A surface that mixes positively charged side chains with greasy ones poses an awkward chemical problem: a binder has to cover the nonpolar parts without stranding the charges away from water. The site here is such a surface, a mostly helical stretch of an RNA polymerase sigma factor from Xanthomonadaceae.

Target sequence: MAIDQTDITECYRRIHRPLHNVLMRLLWDGPECQDIAHDAFVRVWNRAGTVDRAALDSLVYATALNLAKNRLRWLGLRRLVGMEHADAAQAEDASPGDSPALRQALSHLPQGQRIVLLLSDIAGFSTAEIAGMLAIPAGTVSSRRHTALRRLRIFLDDSDG

The starting design is a 68-residue minibinder that meets the target with its second and third helices.

Starting sequence: MKKFIKKLEKKMEKAIKKAKTAEEFFEAMEKIFNEFVDELEENGFSIEEVDRVQRREQKKAFRKFKKR

Nothing here is measured: the structures are computed, and each effect on binding reflects a model's judgment of the interface. Every variant is built on, and compared with, the best design so far, called the template. Changed residues always belong to the binder, and the residues they touch to the target.

## Positions 26 and 45

What happens when phenylalanine 26 goes to glutamate and phenylalanine 45 to leucine? Phe26, in helix 2, rests against the target's Trp74, Leu77, Arg78, Val81 and Met83. Phe45, in a loop, has no lasting contact.

Result: The predicted effect is strongly negative, and the model cannot place the binder reliably. A charge on that largely nonpolar patch is a likely cause, though the loop change may contribute.

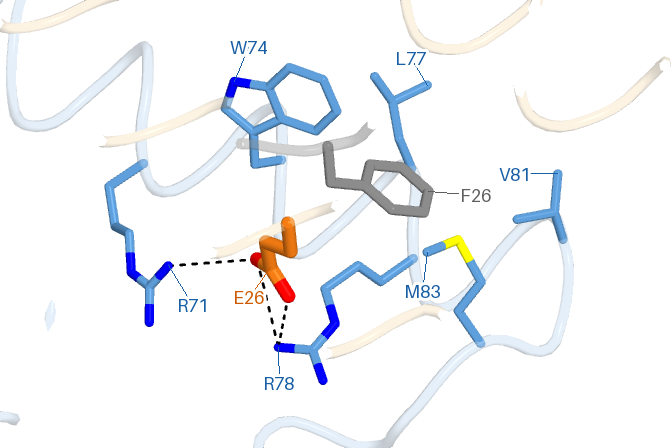
Phenylalanine 26 to glutamate near the target's Trp74, Leu77 and Val81, with the old side chain gray, the new one orange and target residues blue. Throughout, dashed lines are the polar contacts of just the one model drawn; a bond that most other predictions lack is treated as absent in the text.

## Positions 26 and 38

How about phenylalanine 26 to glutamine, with aspartate 38 to tryptophan? Phe26 covers the Trp74 patch, while Asp38, further along helix 2, forms a salt bridge with the target's Arg43.

Result: This variant is far less likely to bind, by the model, and has no trustworthy pose. Losing either the ring or the acid could be responsible.

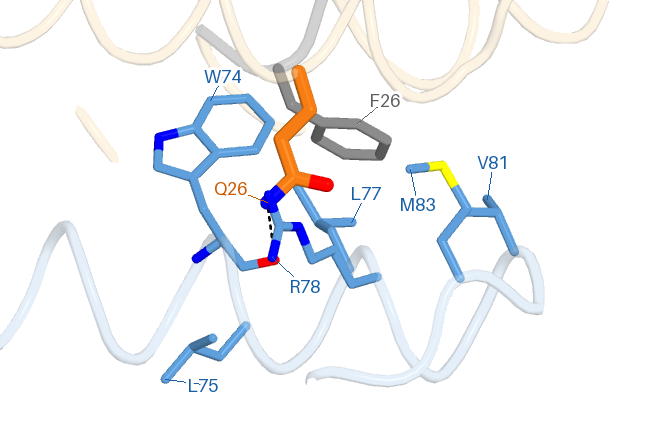
Phenylalanine 26 to glutamine, with the target's Trp74, Leu77, Arg78 and Met83.

## Positions 26 and 29

What follows from phenylalanine 26 to asparagine and methionine 29 to histidine? Both original side chains lean on the target's Trp74.

Result: Predicted affinity is much lower, and the binder's placement becomes uncertain. Two more polar side chains probably make poor cover for the tryptophan's broad ring.

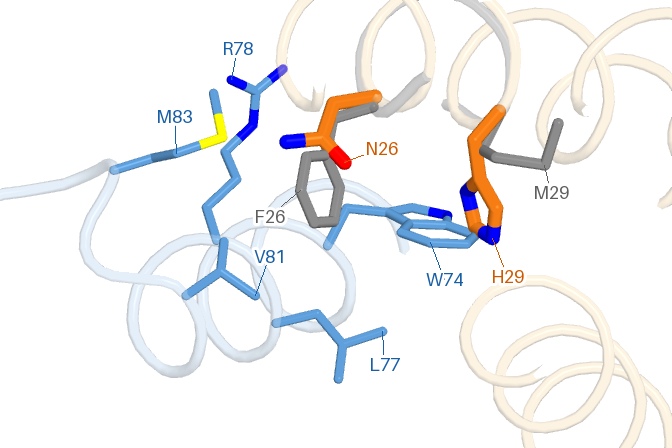
Phenylalanine 26 to asparagine and methionine 29 to histidine, overlaid on the template's pose beside the target's Trp74.

## Positions 26 and 41

How does the binder take phenylalanine 26 to isoleucine and glutamate 41 to isoleucine? Phe26 lies on the nonpolar patch, and Glu41, late in helix 2, hydrogen bonds to the target's Asn66.

Result: The pair is predicted to impair binding severely, leaving no dependable pose. Isoleucine is greasy but may lack the ring's reach, although the two changes cannot be separated.

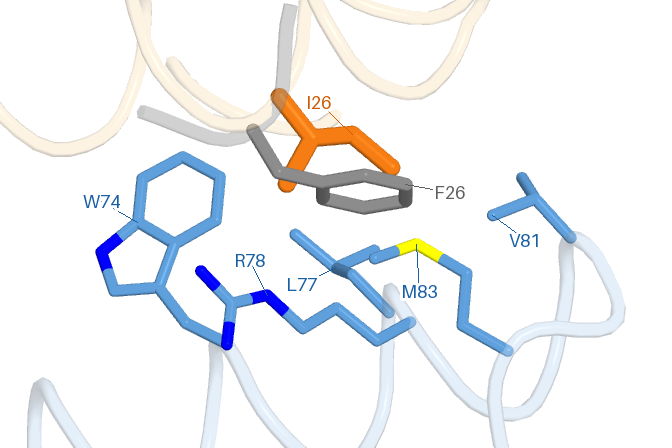
Phenylalanine 26 to isoleucine among the target's Trp74, Leu77, Val81 and Met83.

## Positions 42 and 46

What about glutamate 42 to isoleucine and serine 46 to glycine? Glu42, near the end of helix 2, only grazes the target's Arg47. Ser46, in the following loop, makes no stable contact.

Result: The predicted effect is positive, and this variant becomes the template. Ile42 packs against Arg47, and Gly46 brushes the target's Ala135. The binder's Gln54 also gains packing on the target's Arg73, while the binder's Arg55 no longer sits close to that like charge. Arginine's hydrocarbon stem may suit isoleucine, or glycine may ease the turn.

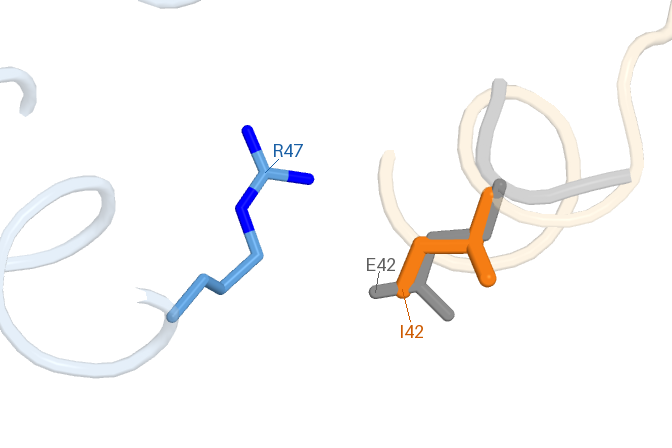
Glutamate 42 to isoleucine next to the target's Arg47.

## Position 54

What does changing glutamine 54 to glutamate do? Gln54, in helix 3, hydrogen bonds to the target's Asn70 and Arg73 and lies against the latter.

Result: Predicted affinity is lower. Glu54 forms a salt bridge with Arg73 and touches Asn70, but the glutamine's hydrogen bonds and packing on Arg73 go, and the binder's Arg55 is again near Arg73. The binder's Asp51 already pairs with that arginine, so a second acid may add little.

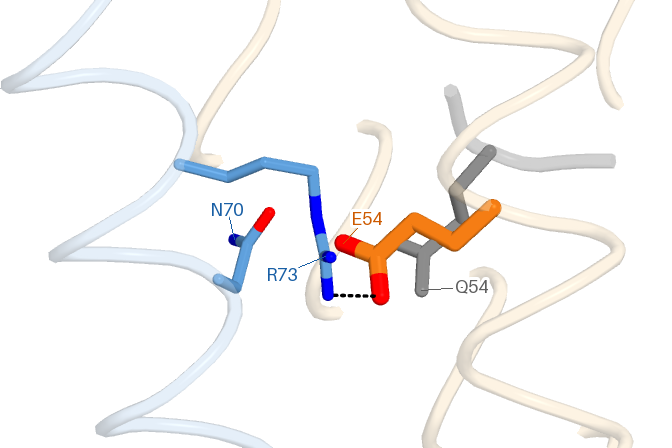
Glutamine 54 to glutamate, with the target's Asn70 and Arg73.

## Position 30

How does glutamate 30 to asparagine play out? From the middle of helix 2, Glu30 packs against the target's Arg71 and Trp74, forms a salt bridge with Arg71 and has a backbone-mediated hydrogen bond to Asn70.

Result: The change is predicted to be very harmful, and the model finds no convincing pose. Shorter and uncharged, asparagine presumably cannot supply the same packing or ion pair.

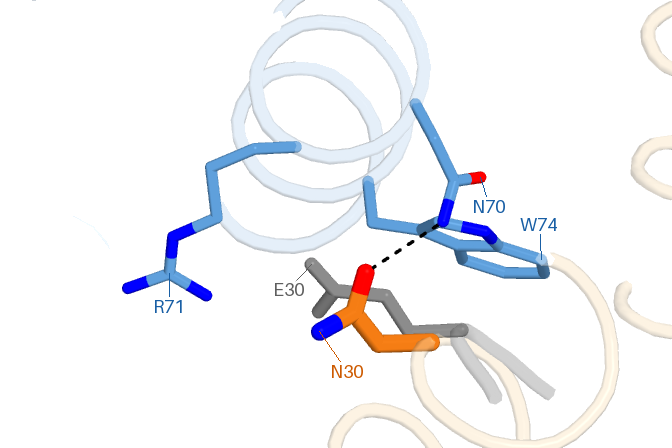
Glutamate 30 to asparagine beside the target's Asn70, Arg71 and Trp74.

## Positions 41 and 54

What if glutamate 41 goes to leucine and glutamine 54 to phenylalanine? Glu41 hydrogen bonds to the target's Asn66, and Gln54 to Asn70 and Arg73.

Result: By the model, the variant is much less likely to bind. With no reliable pose to inspect, the cause is unclear and cannot be assigned to either change.

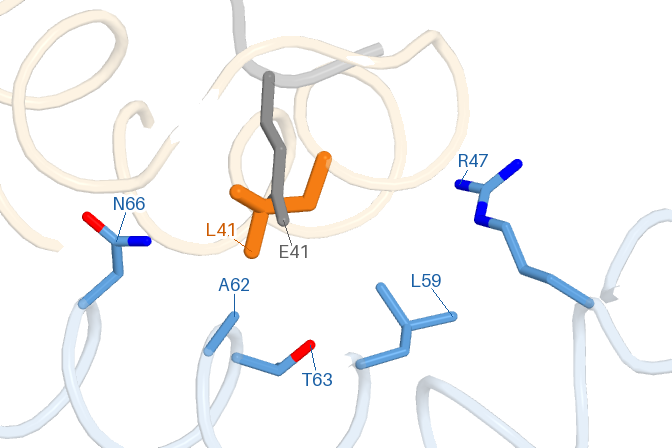
Glutamate 41 to leucine near the target's Leu59, Ala62, Thr63 and Asn66.

## Positions 22 and 30

What comes of alanine 22 to proline with glutamate 30 to isoleucine? Ala22, at the start of helix 2, touches the target's Met83. Glu30 pairs with Arg71 and rests on Trp74.

Result: The predicted effect is heavily negative, with no settled pose. Like asparagine, isoleucine cannot pair with Arg71, which may be the common cause, though proline could also disturb the backbone.

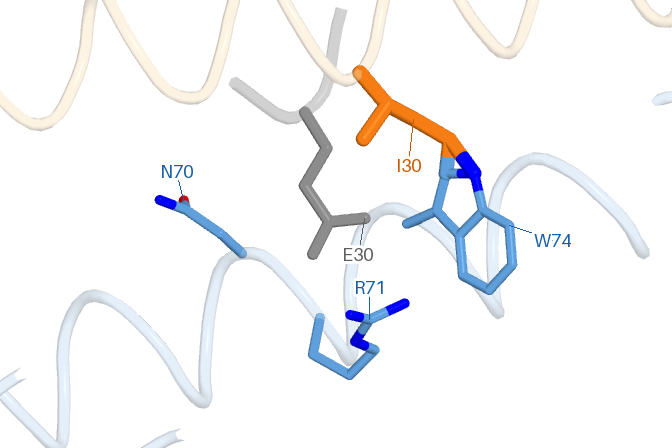
Glutamate 30 to isoleucine, with the target's Asn70, Arg71 and Trp74.

## Position 22

What is the effect of alanine 22 to valine? The alanine's only partner is the target's Met83.

Result: The change is predicted to impair binding. Val22 still touches Met83, and the binder's Ile47 gains contact with the target's Lys69, so the contacts do not explain the drop. Valine's weaker preference for helices is one possibility.

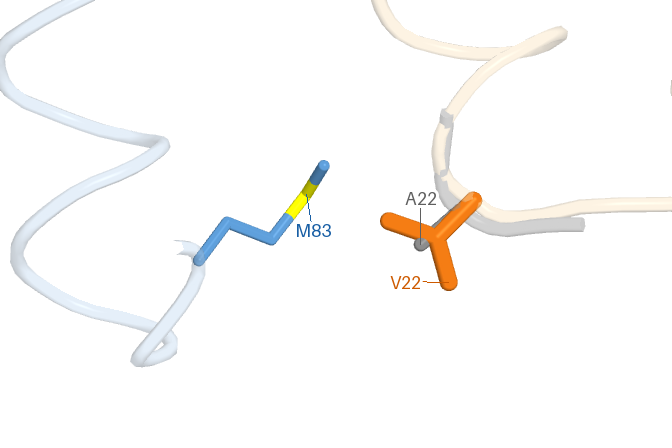
Alanine 22 to valine beside the target's Met83.

## Position 25

Where does phenylalanine 25 to aspartate lead? Phe25 is another helix 2 residue leaning on the target's Trp74.

Result: Predicted affinity falls sharply, and the pose becomes unreliable. A short, charged side chain probably leaves the tryptophan poorly covered and may also unsettle the binder's own packing.

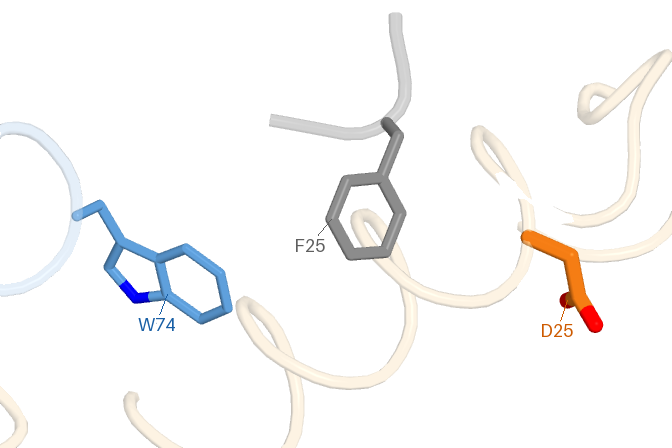
Phenylalanine 25 to aspartate, overlaid on the template's pose next to the target's Trp74.

## Positions 36 and 41

What happens with phenylalanine 36 to alanine and glutamate 41 to leucine? Phe36, in helix 2, makes no consistent contact with the target, while Glu41 hydrogen bonds to Asn66.

Result: The pair is predicted to improve binding greatly, and both changes enter the template. Leu41 nestles against the target's Leu59, Ala62 and Thr63, a mostly nonpolar spot that plausibly suits it better than an acid. Ala36 stays off the interface. The binder's Asn34, Ile47 and Glu49 gain contacts with the target's Arg43, Lys69 and Ala135, respectively, while Gln54 loses its packing on Arg73. The gain cannot be divided between the two changes.

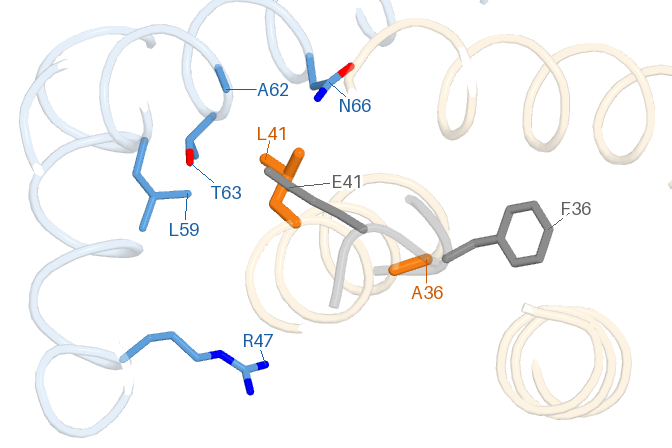
Glutamate 41 to leucine and phenylalanine 36 to alanine, with the target's Leu59, Ala62, Thr63 and Asn66.

## Positions 48 and 62

How do glutamate 48 to glutamine and phenylalanine 62 to tyrosine fare? Both sit in helix 3. Glu48 forms a salt bridge with the target's Arg144, packs against Leu134 and Ile136, and shares a backbone hydrogen bond with Leu134. Phe62 touches Leu77 and Val81.

Result: Together they are predicted to be very harmful. Gln48 keeps the backbone bond and the Ile136 contact but loses the salt bridge and the packing on Leu134. Tyr62 keeps both partners. The missing charge is the visible suspect, though a hydroxyl beside nonpolar residues could also carry a cost.

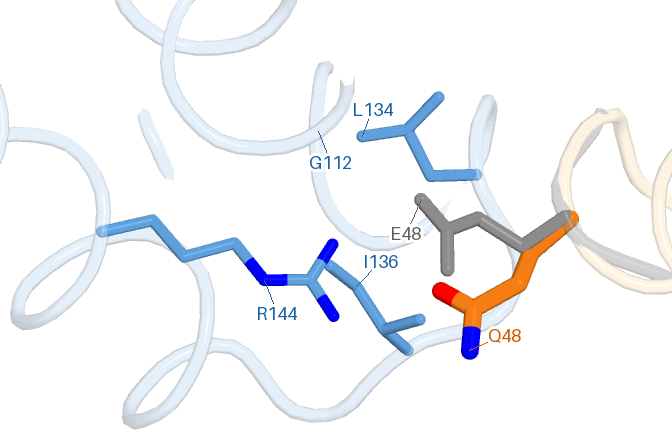
Glutamate 48 to glutamine near the target's Leu134, Ile136 and Arg144.

## Leucine at position 26

What does phenylalanine 26 to leucine do alone? The ring spans the target's Trp74, Leu77, Arg78, Val81 and Met83.

Result: The variant is far less likely to bind, by the model. Leu26 no longer reaches Val81, and the binder's Ala22 and Phe25 lose touch with the target's Met83 and Trp74, respectively. Being nonpolar is apparently not enough, and shape seems to matter too.

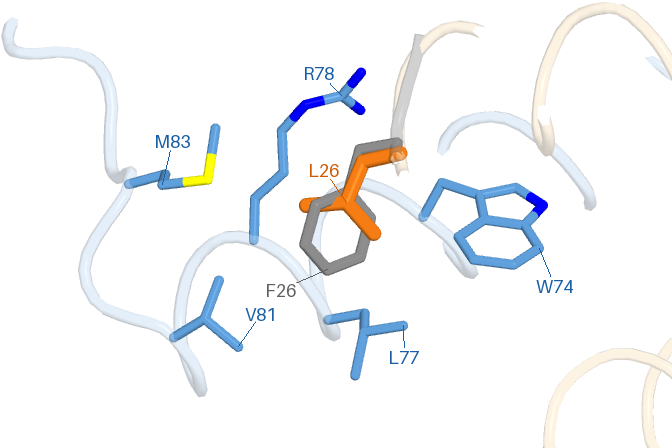
Phenylalanine 26 to leucine, with the target's Trp74, Leu77, Arg78, Val81 and Met83.

## Position 47

What about isoleucine 47 to leucine? At the start of helix 3, Ile47 fits among the target's Ala62, Leu65, Asn66, Lys69 and Leu134, and its backbone hydrogen bonds to that of Met133.

Result: The predicted effect is negative. Leu47 keeps everything except the Lys69 contact. The two side chains are isomers, so the position of the branch probably decides the fit.

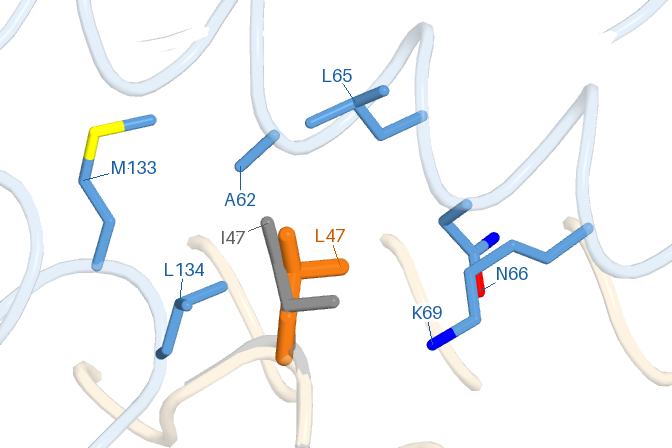
Isoleucine 47 to leucine among the target's Ala62, Leu65, Lys69 and Leu134.

## Methionine at position 26

How does phenylalanine 26 to methionine compare? The template's ring covers the target's patch from Trp74 across to Val81 and Met83.

Result: Predicted affinity is lower, though by less than with leucine. Met26 also misses Val81, but the binder's Glu30 gains a salt bridge with the target's Arg78, and its Phe33 and Gln54 pack against Asn70 and Arg73, respectively. A flexible chain may permit adjustments that partly offset the lost ring.

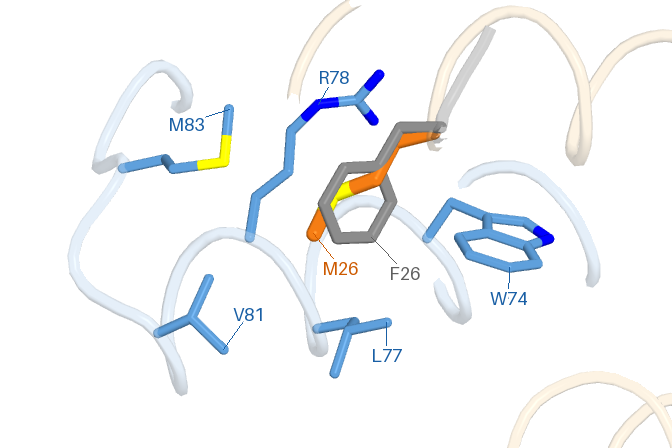
Phenylalanine 26 to methionine beside the target's Trp74, Arg78, Val81 and Met83.

## Tyrosine at position 26

What follows from phenylalanine 26 to tyrosine? The change adds a hydroxyl to the ring that lies against the target's Trp74, Leu77, Arg78, Val81 and Met83.

Result: It is predicted to impair binding badly. Tyr26 loses Val81 and keeps the rest. Methionine loses the same contact at less cost, so the contacts alone do not explain the size of the drop. The hydroxyl may fit poorly on this greasy surface.

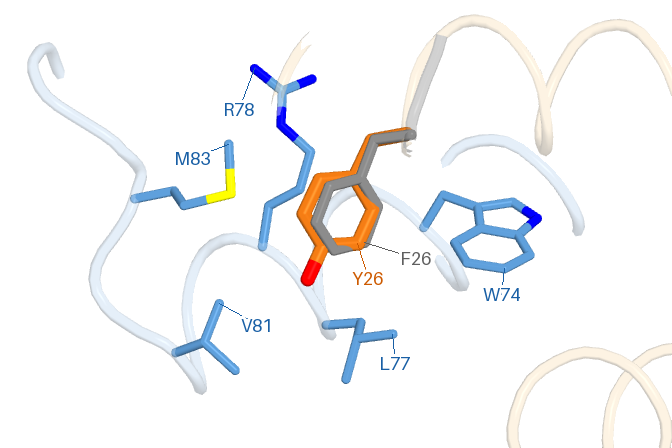
Phenylalanine 26 to tyrosine, with the target's Trp74, Leu77, Val81 and Met83.

## Phenylalanine at position 54

What does glutamine 54 to phenylalanine do by itself? In the current template, Gln54 hydrogen bonds to the target's Arg73.

Result: The change is predicted to be helpful and joins the template. Phe54 packs against Asn70 and Arg73, and the binder's Phe33 now touches both too. Aromatic rings pair well with arginine, and covering Arg73 seems to be worth more here than offering it another acid.

This variant differs from the poorly scoring Leu41 and Phe54 variant only in having Ala36. That residue therefore matters in this setting despite not touching the target, perhaps through how the binder's helices pack.

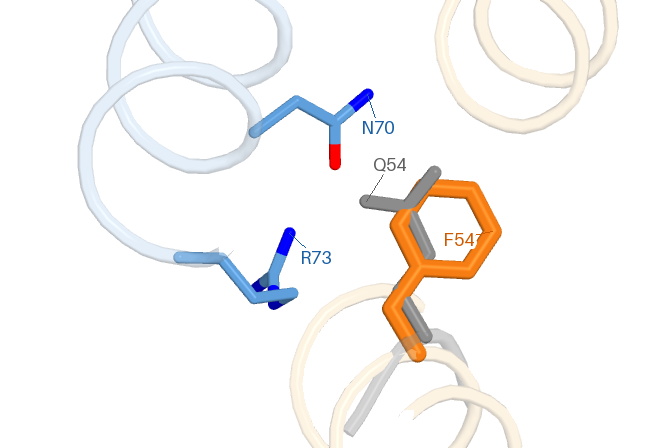
Glutamine 54 to phenylalanine next to the target's Asn70 and Arg73.

## Positions 41 and 58

What happens when leucine 41 goes to phenylalanine and glutamine 58 to methionine? Leu41 touches the target's Leu59, Ala62 and Thr63. Gln58, in helix 3, packs against Arg73, Trp74 and Leu77 and hydrogen bonds to the Arg73 backbone.

Result: By the model, this variant is less likely to bind. Phe41 loses Thr63, Met58 keeps the packing but not the hydrogen bond, and the binder's Glu49 leaves the target's Ala135. Either an oversized ring or the missing amide could account for it.

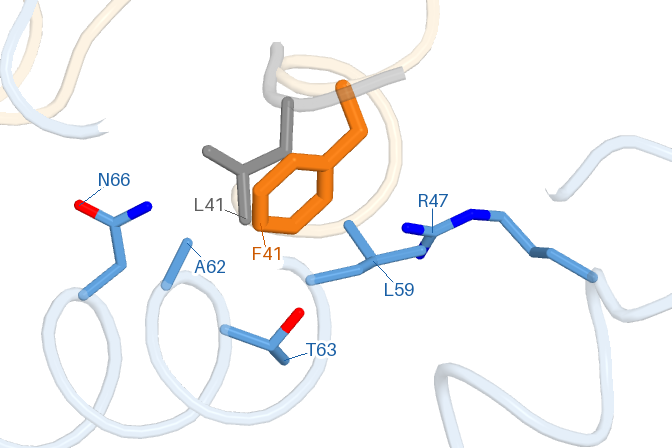
Leucine 41 to phenylalanine near the target's Leu59, Ala62 and Thr63.

## What the target wants

The best design carries Ala36, Leu41, Ile42, Gly46 and Phe54. Its interface is modelled with confidence, and its predicted affinity is far higher than the starting design's.

Final sequence: MKKFIKKLEKKMEKAIKKAKTAEEFFEAMEKIFNEAVDELLINGFGIEEVDRVFRREQKKAFRKFKKR

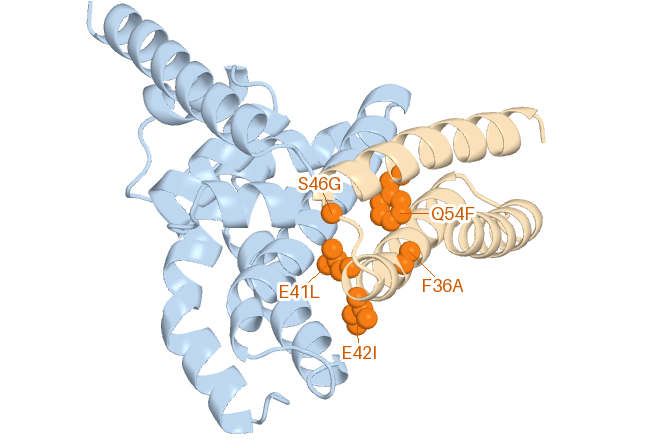
The final complex, with the target pale blue, the binder pale orange and side chains that differ from the start as orange spheres.

The predictions favor nonpolar cover for the target's patch around Trp74. The binder's Phe26 anchors it and outperforms leucine, methionine and tyrosine, with Phe25, Met29, Phe33 and Phe62 alongside. Elsewhere they favor closely fitted side chains on the binder: leucine at 41 against the target's Leu59, Ala62 and Thr63, isoleucine at 47 among Leu65, Lys69 and Leu134, and phenylalanine at 54 on Arg73. Alanine suits 22 and, away from the interface, 36. Ile42 and Gly46 are supported only as a pair.

The predictions also favor an acid at binder position 30, facing the target's Arg71. The binder's Asp38, Glu48 and Gln58 look worth keeping for their bonds to the target's Arg43, Arg144 and Arg73 backbone, respectively, though none is tested alone. By the model, the things to avoid are polar groups on the Trp74 patch, an acid at 54, and assuming that a similar side chain will fit equally well.